# Nanobody variants against a plant phosphatidylethanolamine-binding protein

The target is a phosphatidylethanolamine-binding protein from Magnoliopsida.

Target sequence: MASDEFRLVSPAINHEGRLPRKYTDEGQGAKKNLSPPLEWYNVPEGTKTLALVVQDIDAPDPNGPIVPWTVWVVVNIPPTLKGLPEGFSGKEEEMEGDYAGIKEGVTDLKVPGWRGPKLPSHGHRFEFKLYALDDEVHLGNKVTKDKLLEAIEGHVLGEAVLVAIF

Starting nanobody, numbered sequentially along its chain: EVQLVESGGGVVQPGGSLRLSCAASGFTSIPYGMYWYRQAAGIERELIASIRYNGKTRYVDSVKGRFTISRDNSENTMYLQMNSLRAEDTGLYYCAALVRIEPRINTRQYWGQGTLVTVSS

A model of the two together, with the target as the first chain:
């Protein structure tokens, strides 16, 4: 018996499509720190929390990538949520209901939250990876991607990926 | 066609042991992870043990030290050795497999039909 595929999508971003300018720090219409909207489906049974990690996997340059650059970390997402709204990043103090308790970790920019990309080259793949986890993860507001990945080892019930191109 | 078939359930006295098997067929790639869940009457199905493709294992506290998950290196069968069984271990035991879908961007769960374990004196 097969379940449905665990999926991560965005109403604003087609998989492997362009990251819209409003979510970047480049050009007319850029909002700098406006996080894109996300939706997900078919969260695996047994999931206690979800975690999101977004990385530029072609950093610093698609013609010579070295190490992924983390641009957004979100933890303790309840499995009953079906997505994150546009502009979710930076709103932790204002969140109520099912969004309460969600925390943003520290990125490779050394600050929490989505920061719109501004890069000297194009073609960067921004990988949005959503993890379904069988446990709560108590990592605090200062969690980095590396600490998160270490803490969730063995707890992953599913993964879902969306790729945006800058 | 992917199939998971559990076997090895039965009736056992408290303190006894059972070994469950999950025979897997039809996979075109190695599952990213394999899992045992159990469901007692009137309760949601709960994850109790997992084994990743790299061999790492995890157990919930209620079974740690009593249950051991393992996988045949030929990757066709997963096992759950259950020792020191208690009445609270009674329930339907399901195996599940987590598979990455080509082009390896998302995952899908596959489930067996379950095998009944009854622990009663």
């Amino acid at each position: 018996m097969a379940s449905d595929e665990f999926r991560l999508v965005s109403p604003a971003i087609n998989h492997e499509g362009r990251l819209p300018r409003k979510y970047t720090d480049e050009g007319q219409g850029a909002k700098k720190n406006l996080s894109p909207p996300l939706e997900w489906y078919n969260v695996p049974e047994g999931t206690k929390t979800l975690a999101l990690v977004v990385q530029d996997i072609d950093a610093p340059d698609p013609n010579g990538p070295i190490v992924p650059w983390t641009v957004w970390v979100v933890v303790n997402i309840p499995p009953t949520l079906k997505g994150l709204p546009e502009g979710f990043s930076g709103k932790e103090e204002e969140m109520e209901g099912d969004y309460a308790g969600i925390k943003e970790g520290v990125t490779d920019l050394k600050v929490p939250g989505w920061r719109g990309p501004k890069l000297p080259s194009h073609g960067h793949r921004f990988e949005f990876k959503l993890y379904a986890l069988d446990d709560e993860v108590h990592l605090g507001n200062k969690v980095t991607k590396d600490k998160l990945l270490e803490a969730i080892e063995g707890h992953v019930l599913g993964e879902a990926v969306l790729v945006a191109i800058f | 066609e992917v199939q998971l078939v559990e076997s090895g359930g039965g009736v056992v006295q408290p303190g006894g042991s059972l070994r469950l098997s999950c025979a897997a067929s039809g996979f075109t790639s190695i599952p990213y992870g394999m899992y045992w869940y159990r469901q007692a009457a009137g309760i949601e199905r709960e994850l109790i043990a997992s084994i990743r493709y790299n061999g790492k294992t995890r157990y919930v506290d209620s079974v740690k030290g009593r249950f051991t998950i393992s996988r045949d290196n030929s990757e066709n069968t997963m096992y759950l050795q259950m020792n020191s069984l208690r009445a609270e271990d009674t329930g339907l035991y399901y195996c599940a497999a987590l598979v990455r879908i080509e082009p390896r961007i998302n995952t899908r769960q596959y489930w067996g039909q379950g095998t009944l374990v009854t622990v009663s004196s």

All structures and binding effects here are computed, so treat them as plausible estimates rather than measurements.

## Round 1: K56->Q/I101->T/N106->L

In CDR2, K56 forms a salt bridge with target E153. In CDR3, I101 grazes target E5, while N106 hydrogen-bonds to E5 and the V161 backbone.

The variant is predicted to bind much more weakly than the start, and has no reliable pose. Leucine cannot make asparagine's side-chain hydrogen bonds, which may contribute, as may the lost lysine charge.

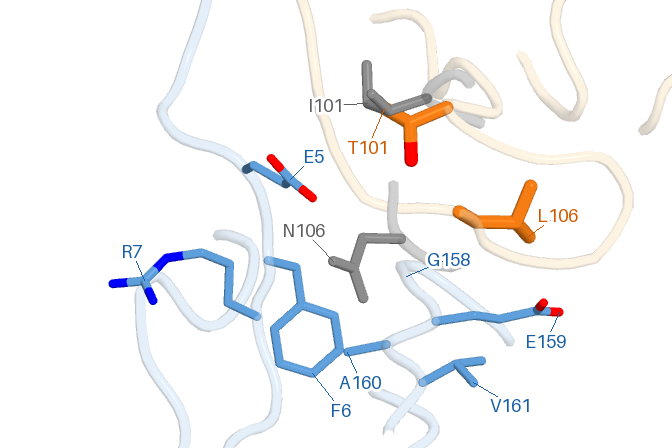
N106->L and I101->T overlaid on the earlier pose near target E5, F6 and V161, with old side chains gray, new ones orange and target residues blue. Each close-up shows one of several predicted models, with close polar atoms joined by dashes; the text follows the consensus of the predictions, so the two can differ.

## Round 2: I101->V/P103->S/I105->G

These CDR3 positions contribute little contact: I101 and I105 brush target E5 and E159, respectively, and P103 has no steady partner.

Predicted binding is much tighter, making this the current lead. V101 rests against target E5, G105 skims E159 and V161, and S103 stays free. Binder N54 also gains a hydrogen bond to target E153. Removing bulk and a rigid proline may help the loop settle, but no single replacement can be credited.

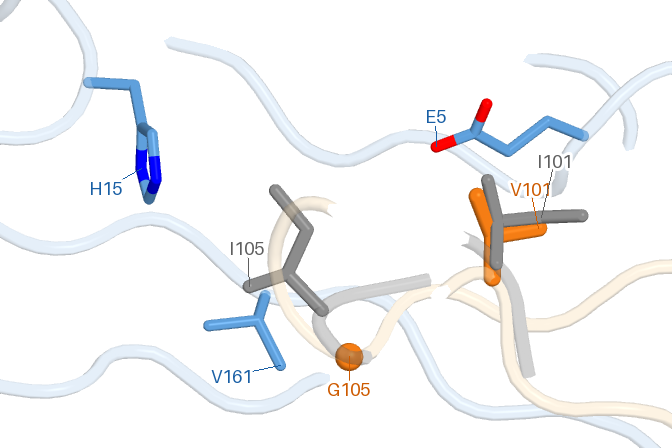
I105->G and I101->V with target E5, H15 and V161.

## Round 3: R52->S/R104->S/R108->P

R52 in CDR2 lies against target G154. In CDR3, R104 touches target H15 and hydrogen-bonds to the L8 and V161 backbones, while R108 pairs with target E5 and bonds to the S3 backbone.

Without these arginines, the nanobody is predicted to bind far worse. No convincing complex emerges. Serine probably lacks the reach needed at 104, and proline removes a charge while constraining the loop.

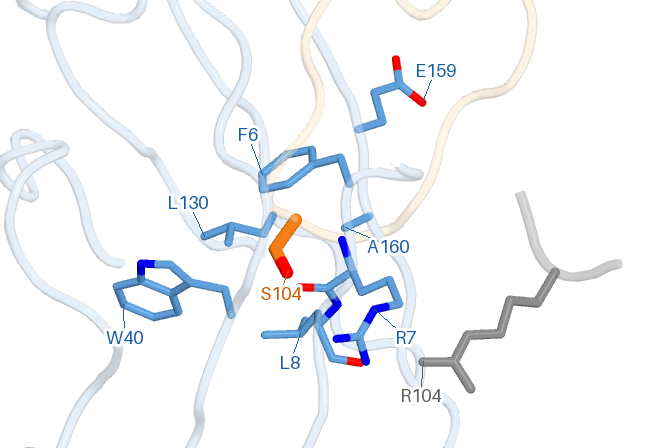
R104->S overlaid on the earlier pose, with target F6, R7, L8 and E159.

## Round 4: Y32->R/R104->S/R108->P

The same CDR3 arginines are replaced, now alongside CDR1's Y32, which touches target V156 and hydrogen-bonds to E159.

Again the prediction is much weaker binding, with the placement uncertain. The replacements shared with round 3 are the natural suspects.

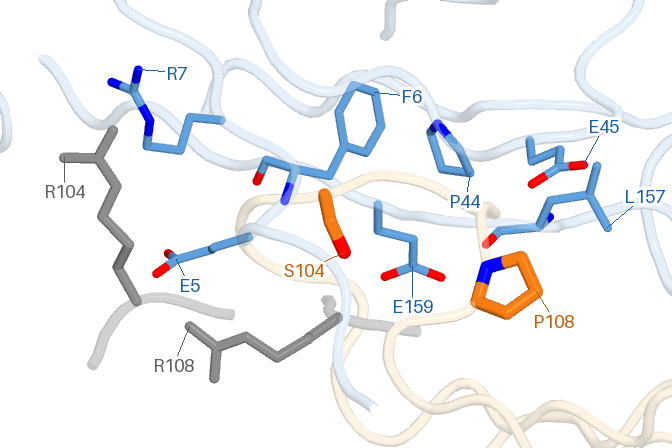
R104->S and R108->P overlaid on the earlier pose, with target E5, F6 and E159.

## Round 5: Y32->W/R52->S/L98->N

Y32 contacts target V156 and E159, R52 meets target G154, and CDR3's L98 covers target L157 and G158.

This combination is predicted to bind better and becomes the current lead. W32 spreads over target V156, L157 and G158, N98 hydrogen-bonds to the L157 backbone, and S52 makes no lasting contact. A broad ring and a polar amide plausibly suit this stretch of target backbone. Since S52 is tolerated here, it probably was not the main problem in round 3.

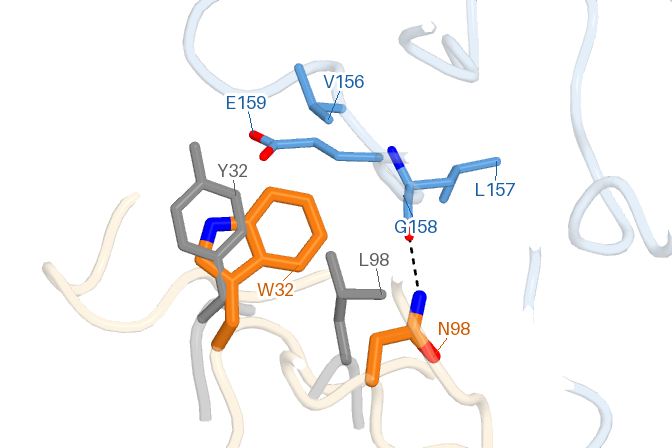
Y32->W and L98->N beside target V156 through E159.

## Round 6: W32->R/V99->A/G105->S

W32 covers target V156 through G158. In CDR3, V99 has no steady partner and G105 only skims the target.

The result is predicted to bind much more weakly than the current lead. R32 gains a salt bridge to target E159 but leaves G158, and framework Y37 and R45 lose their polar links to target E45. The added charge pairing apparently cannot offset disruption elsewhere.

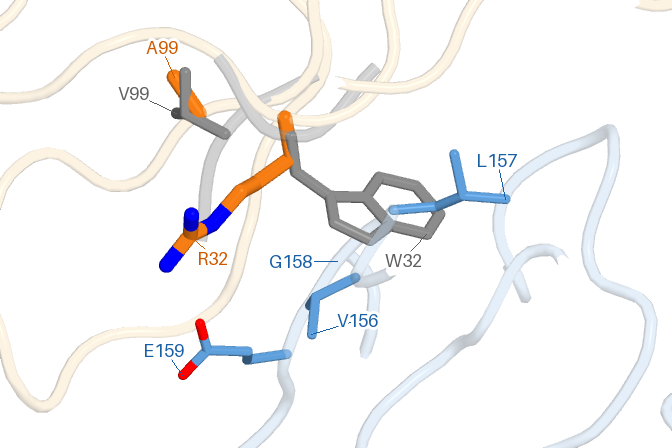
W32->R and V99->A near target V156 through E159, with the old binder overlaid on the new pose.

## Round 7: W32->Y/N54->S/Y110->V

W32 again starts on target V156 through G158. CDR2's N54 grazes target E153, and CDR3's Y110 brushes the target's N-terminus.

Binding is predicted to be worse. Y32 keeps the packing and hydrogen-bonds to target E159, S54 bonds to target G154, and V110 loses touch. However, the nanobody shifts, pulling its Y35 off target L157 and its Y37 off target E45, which may outweigh the gains.

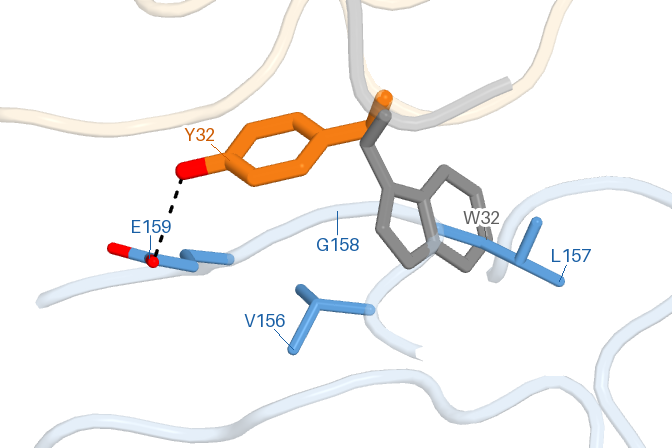
W32->Y near target V156 through E159, with the old binder overlaid on the new pose.

## Round 8: R58->Y/G105->N/Y110->F

R58 in CDR2 forms salt bridges with target D134 and D135 and hydrogen-bonds to H155. Binder G105 and Y110 make only glancing contacts.

This set is predicted to bind far more weakly. Y58 still leans on target H155, N105 remains marginal, and F110 meets target A2. Losing the positive charge beside the aspartates is the likeliest cause, though replacing glycine could also matter.

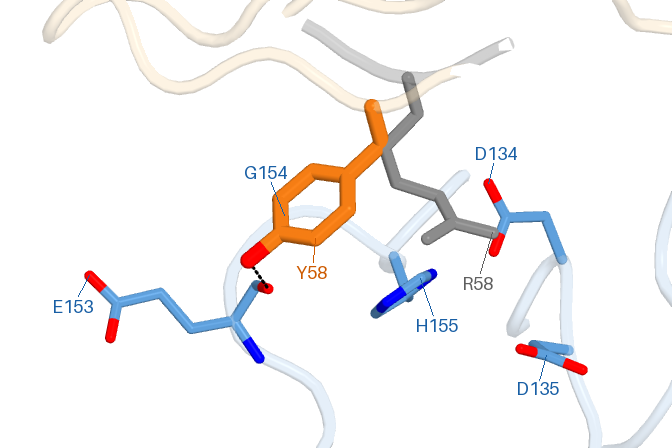
R58->Y with target D134, D135 and H155.

## Round 9: R104->S/N106->S/R108->P

Together, these CDR3 side chains make polar contacts with target S3, E5, L8, H15 and V161.

Replacing them gives much worse predicted binding and no trustworthy pose. The serines are presumably too short to maintain that network, and proline has no hydrogen bond to donate.

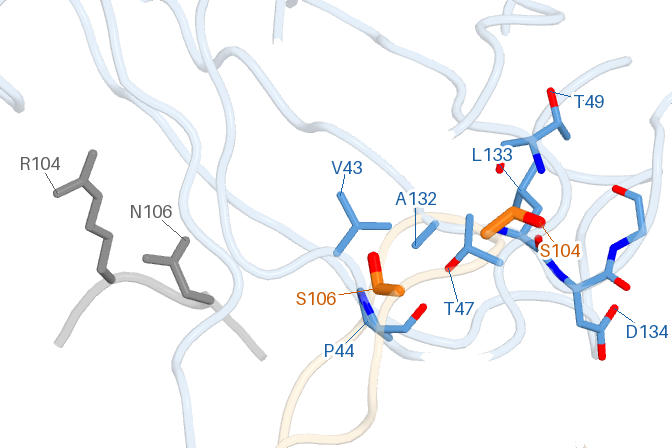
N106->S and R104->S overlaid on the earlier pose, with target P44, T47 and D134.

## Round 10: N106->D/T107->Q/Q109->H

Within CDR3, N106 bonds to target E5 and V161, T107 pairs backbone to backbone with target F6 and E159, and Q109 lightly touches the target's N-terminal segment.

The variant is predicted to bind much worse. Its contacts cannot be assigned reliably, but aspartate would bring a negative charge next to target E5, and glutamine might crowd the backbone pairing.

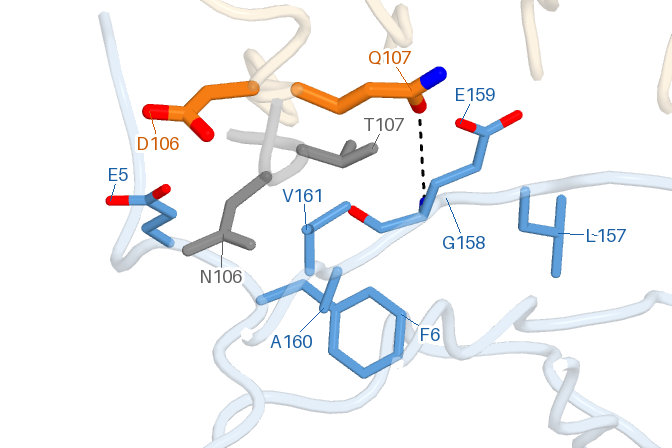
T107->Q and N106->D with target E5, F6, E159 and V161.

## Round 11: R104->W/N106->H/Q109->K

R104 and N106 both hydrogen-bond to the target's V161 backbone, whereas Q109 is peripheral.

Much weaker binding is predicted, without a dependable pose. Rigid aromatic rings probably cannot reproduce the hydrogen-bond geometry of arginine and asparagine.

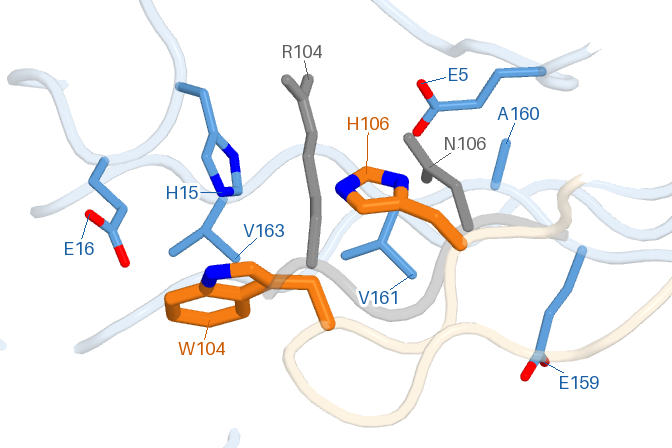
N106->H and R104->W with target E5, H15 and V161.

## Round 12: R58->G/R104->Y/Q109->Y

R58 holds target D134, D135 and H155, and R104 engages target L8, H15 and V161. Q109 makes little contact.

Here too the nanobody is predicted to bind far worse, and its position is unresolved. Removing both arginines likely loosens CDR2 and CDR3 at once.

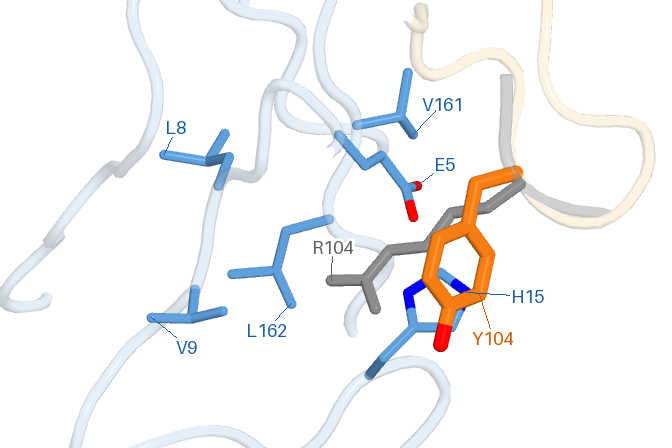
R104->Y with target L8, H15 and V161.

## Round 13: N54->P/R104->Q/G105->K

N54 and G105 hardly touch the target, while R104 bonds to target H15 and the L8 and V161 backbones.

The design is predicted to bind more weakly. Q104 retains the bonds to target H15 and V161 but misses L8. P54 has no steady contact, and K105 merely grazes target E159. Glutamine seems a partial substitute for arginine, although the other replacements may share the cost.

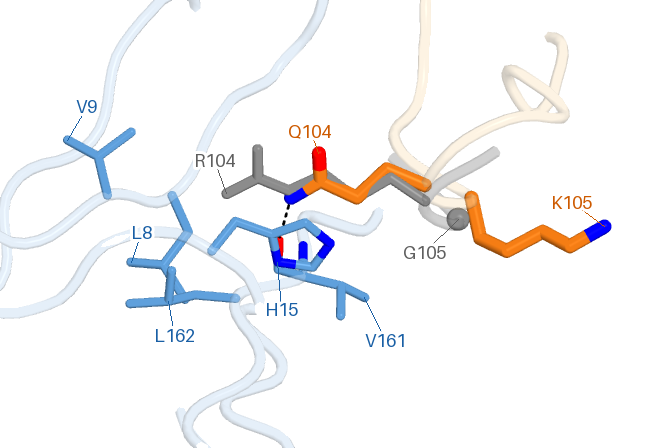
R104->Q and G105->K with target L8, H15 and V161.

## Round 14: R58->Q/R100->Y/N106->D

Each original residue faces acidic side chains: R58 meets target D134 and D135, CDR3's R100 meets target E159, and N106 meets target E5.

Predicted binding is much weaker, and no credible pose forms. Removing two positive charges and adding a negative one is probably a poor match for this surface.

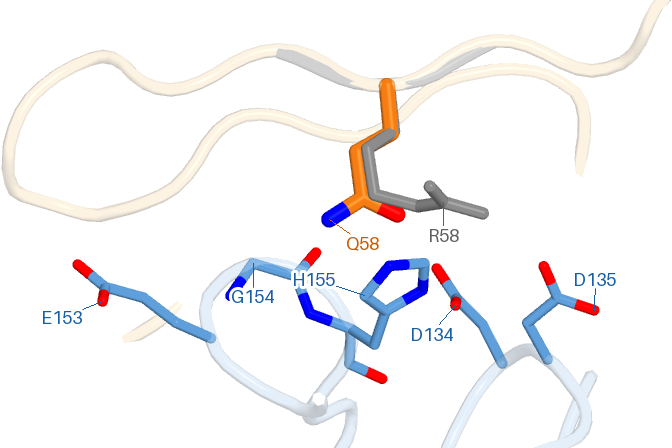
R58->Q overlaid on the earlier pose near target D134, D135 and H155.

## Round 15: R104->S/G105->Y/T107->S

R104 reaches target L8, H15 and V161, G105 skims the surface, and T107 pairs with the target backbone at F6 and E159.

This variant is predicted to bind much worse. S107 preserves threonine's contacts and Y105 stays marginal, but S104 trades arginine's network for a hydrogen bond to target E5. That points toward position 104, without excluding lost flexibility at 105.

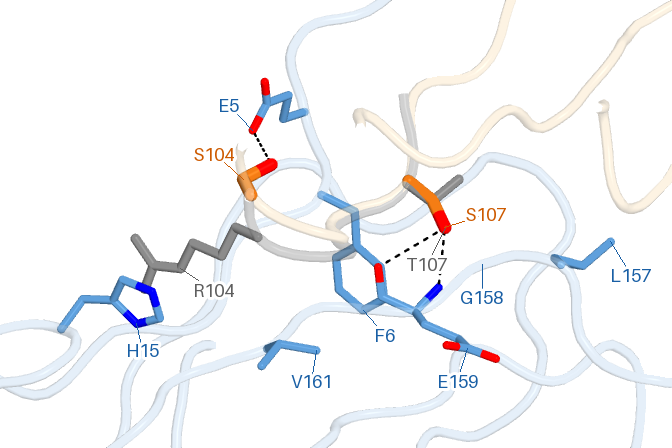
T107->S and R104->S with target E5, F6, H15 and E159.

## Round 16: Y35->N/S50->Y/Q109->K

Y35 in CDR1 lies against target L157 and hydrogen-bonds to the V156 backbone. S50 in CDR2 has no steady partner, and Q109 sits at the margin.

The prediction is worse binding than the current lead. N35 disengages, Y50 takes up contact with target L157, and K109 forms a backbone bond with target D4. The pose shifts, breaking the salt bridge from binder R45 to target E45. Relocating the tyrosine may change how the nanobody seats.

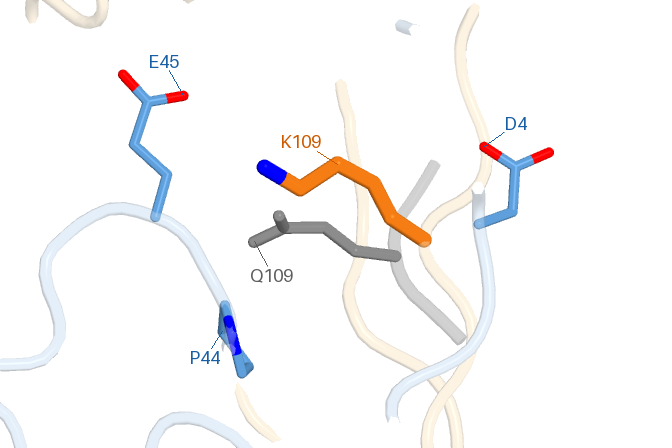
Q109->K with target D4, P44 and E45.

## What the predictions favor

The best design overall comes from round 5 and carries Y32->W/R52->S/L98->N/I101->V/P103->S/I105->G. It is predicted to bind much more tightly than the start, with moderate confidence in the modelled interface.

Final sequence: EVQLVESGGGVVQPGGSLRLSCAASGFTSIPWGMYWYRQAAGIERELIASISYNGKTRYVDSVKGRFTISRDNSENTMYLQMNSLRAEDTGLYYCAANVRVESRGNTRQYWGQGTLVTVSS

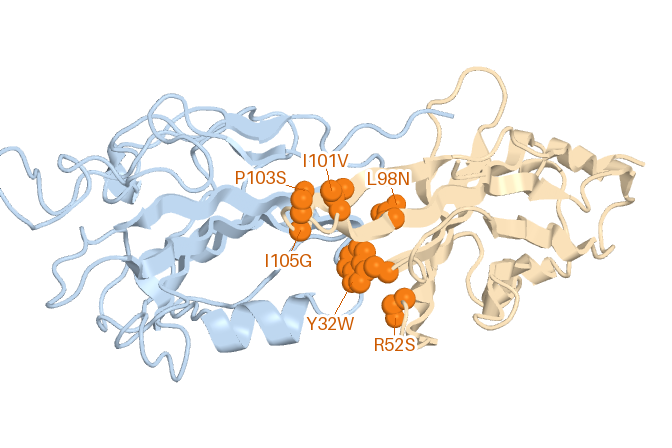
The final complex, with the target pale blue, the binder pale orange and side chains that differ from the start as orange spheres.

The predictions favor a binder that hydrogen-bonds to the target's exposed backbone and complements its acidic side chains. In CDR3, that means a long donor at R104, a compact neutral amide at N106 and backbone pairing at T107. Positive charges surround these: binder R58 faces target D134 and D135, R100 faces target E159, R108 faces target E5, and R45 faces target E45.

Along target V156 through G158, the favored binder combines aromatic W32 and Y35 with polar N98. It also keeps V101, S103 and G105, which may help CDR3 fit. Every replacement comes with others, so these individual preferences remain inferences.

The predictions argue against short or aromatic residues at binder position 104, acidic or bulky ones at 106, proline at 108, and losing the charge at 58. They also disfavor gaining local contacts at the expense of the framework's hold on target E45.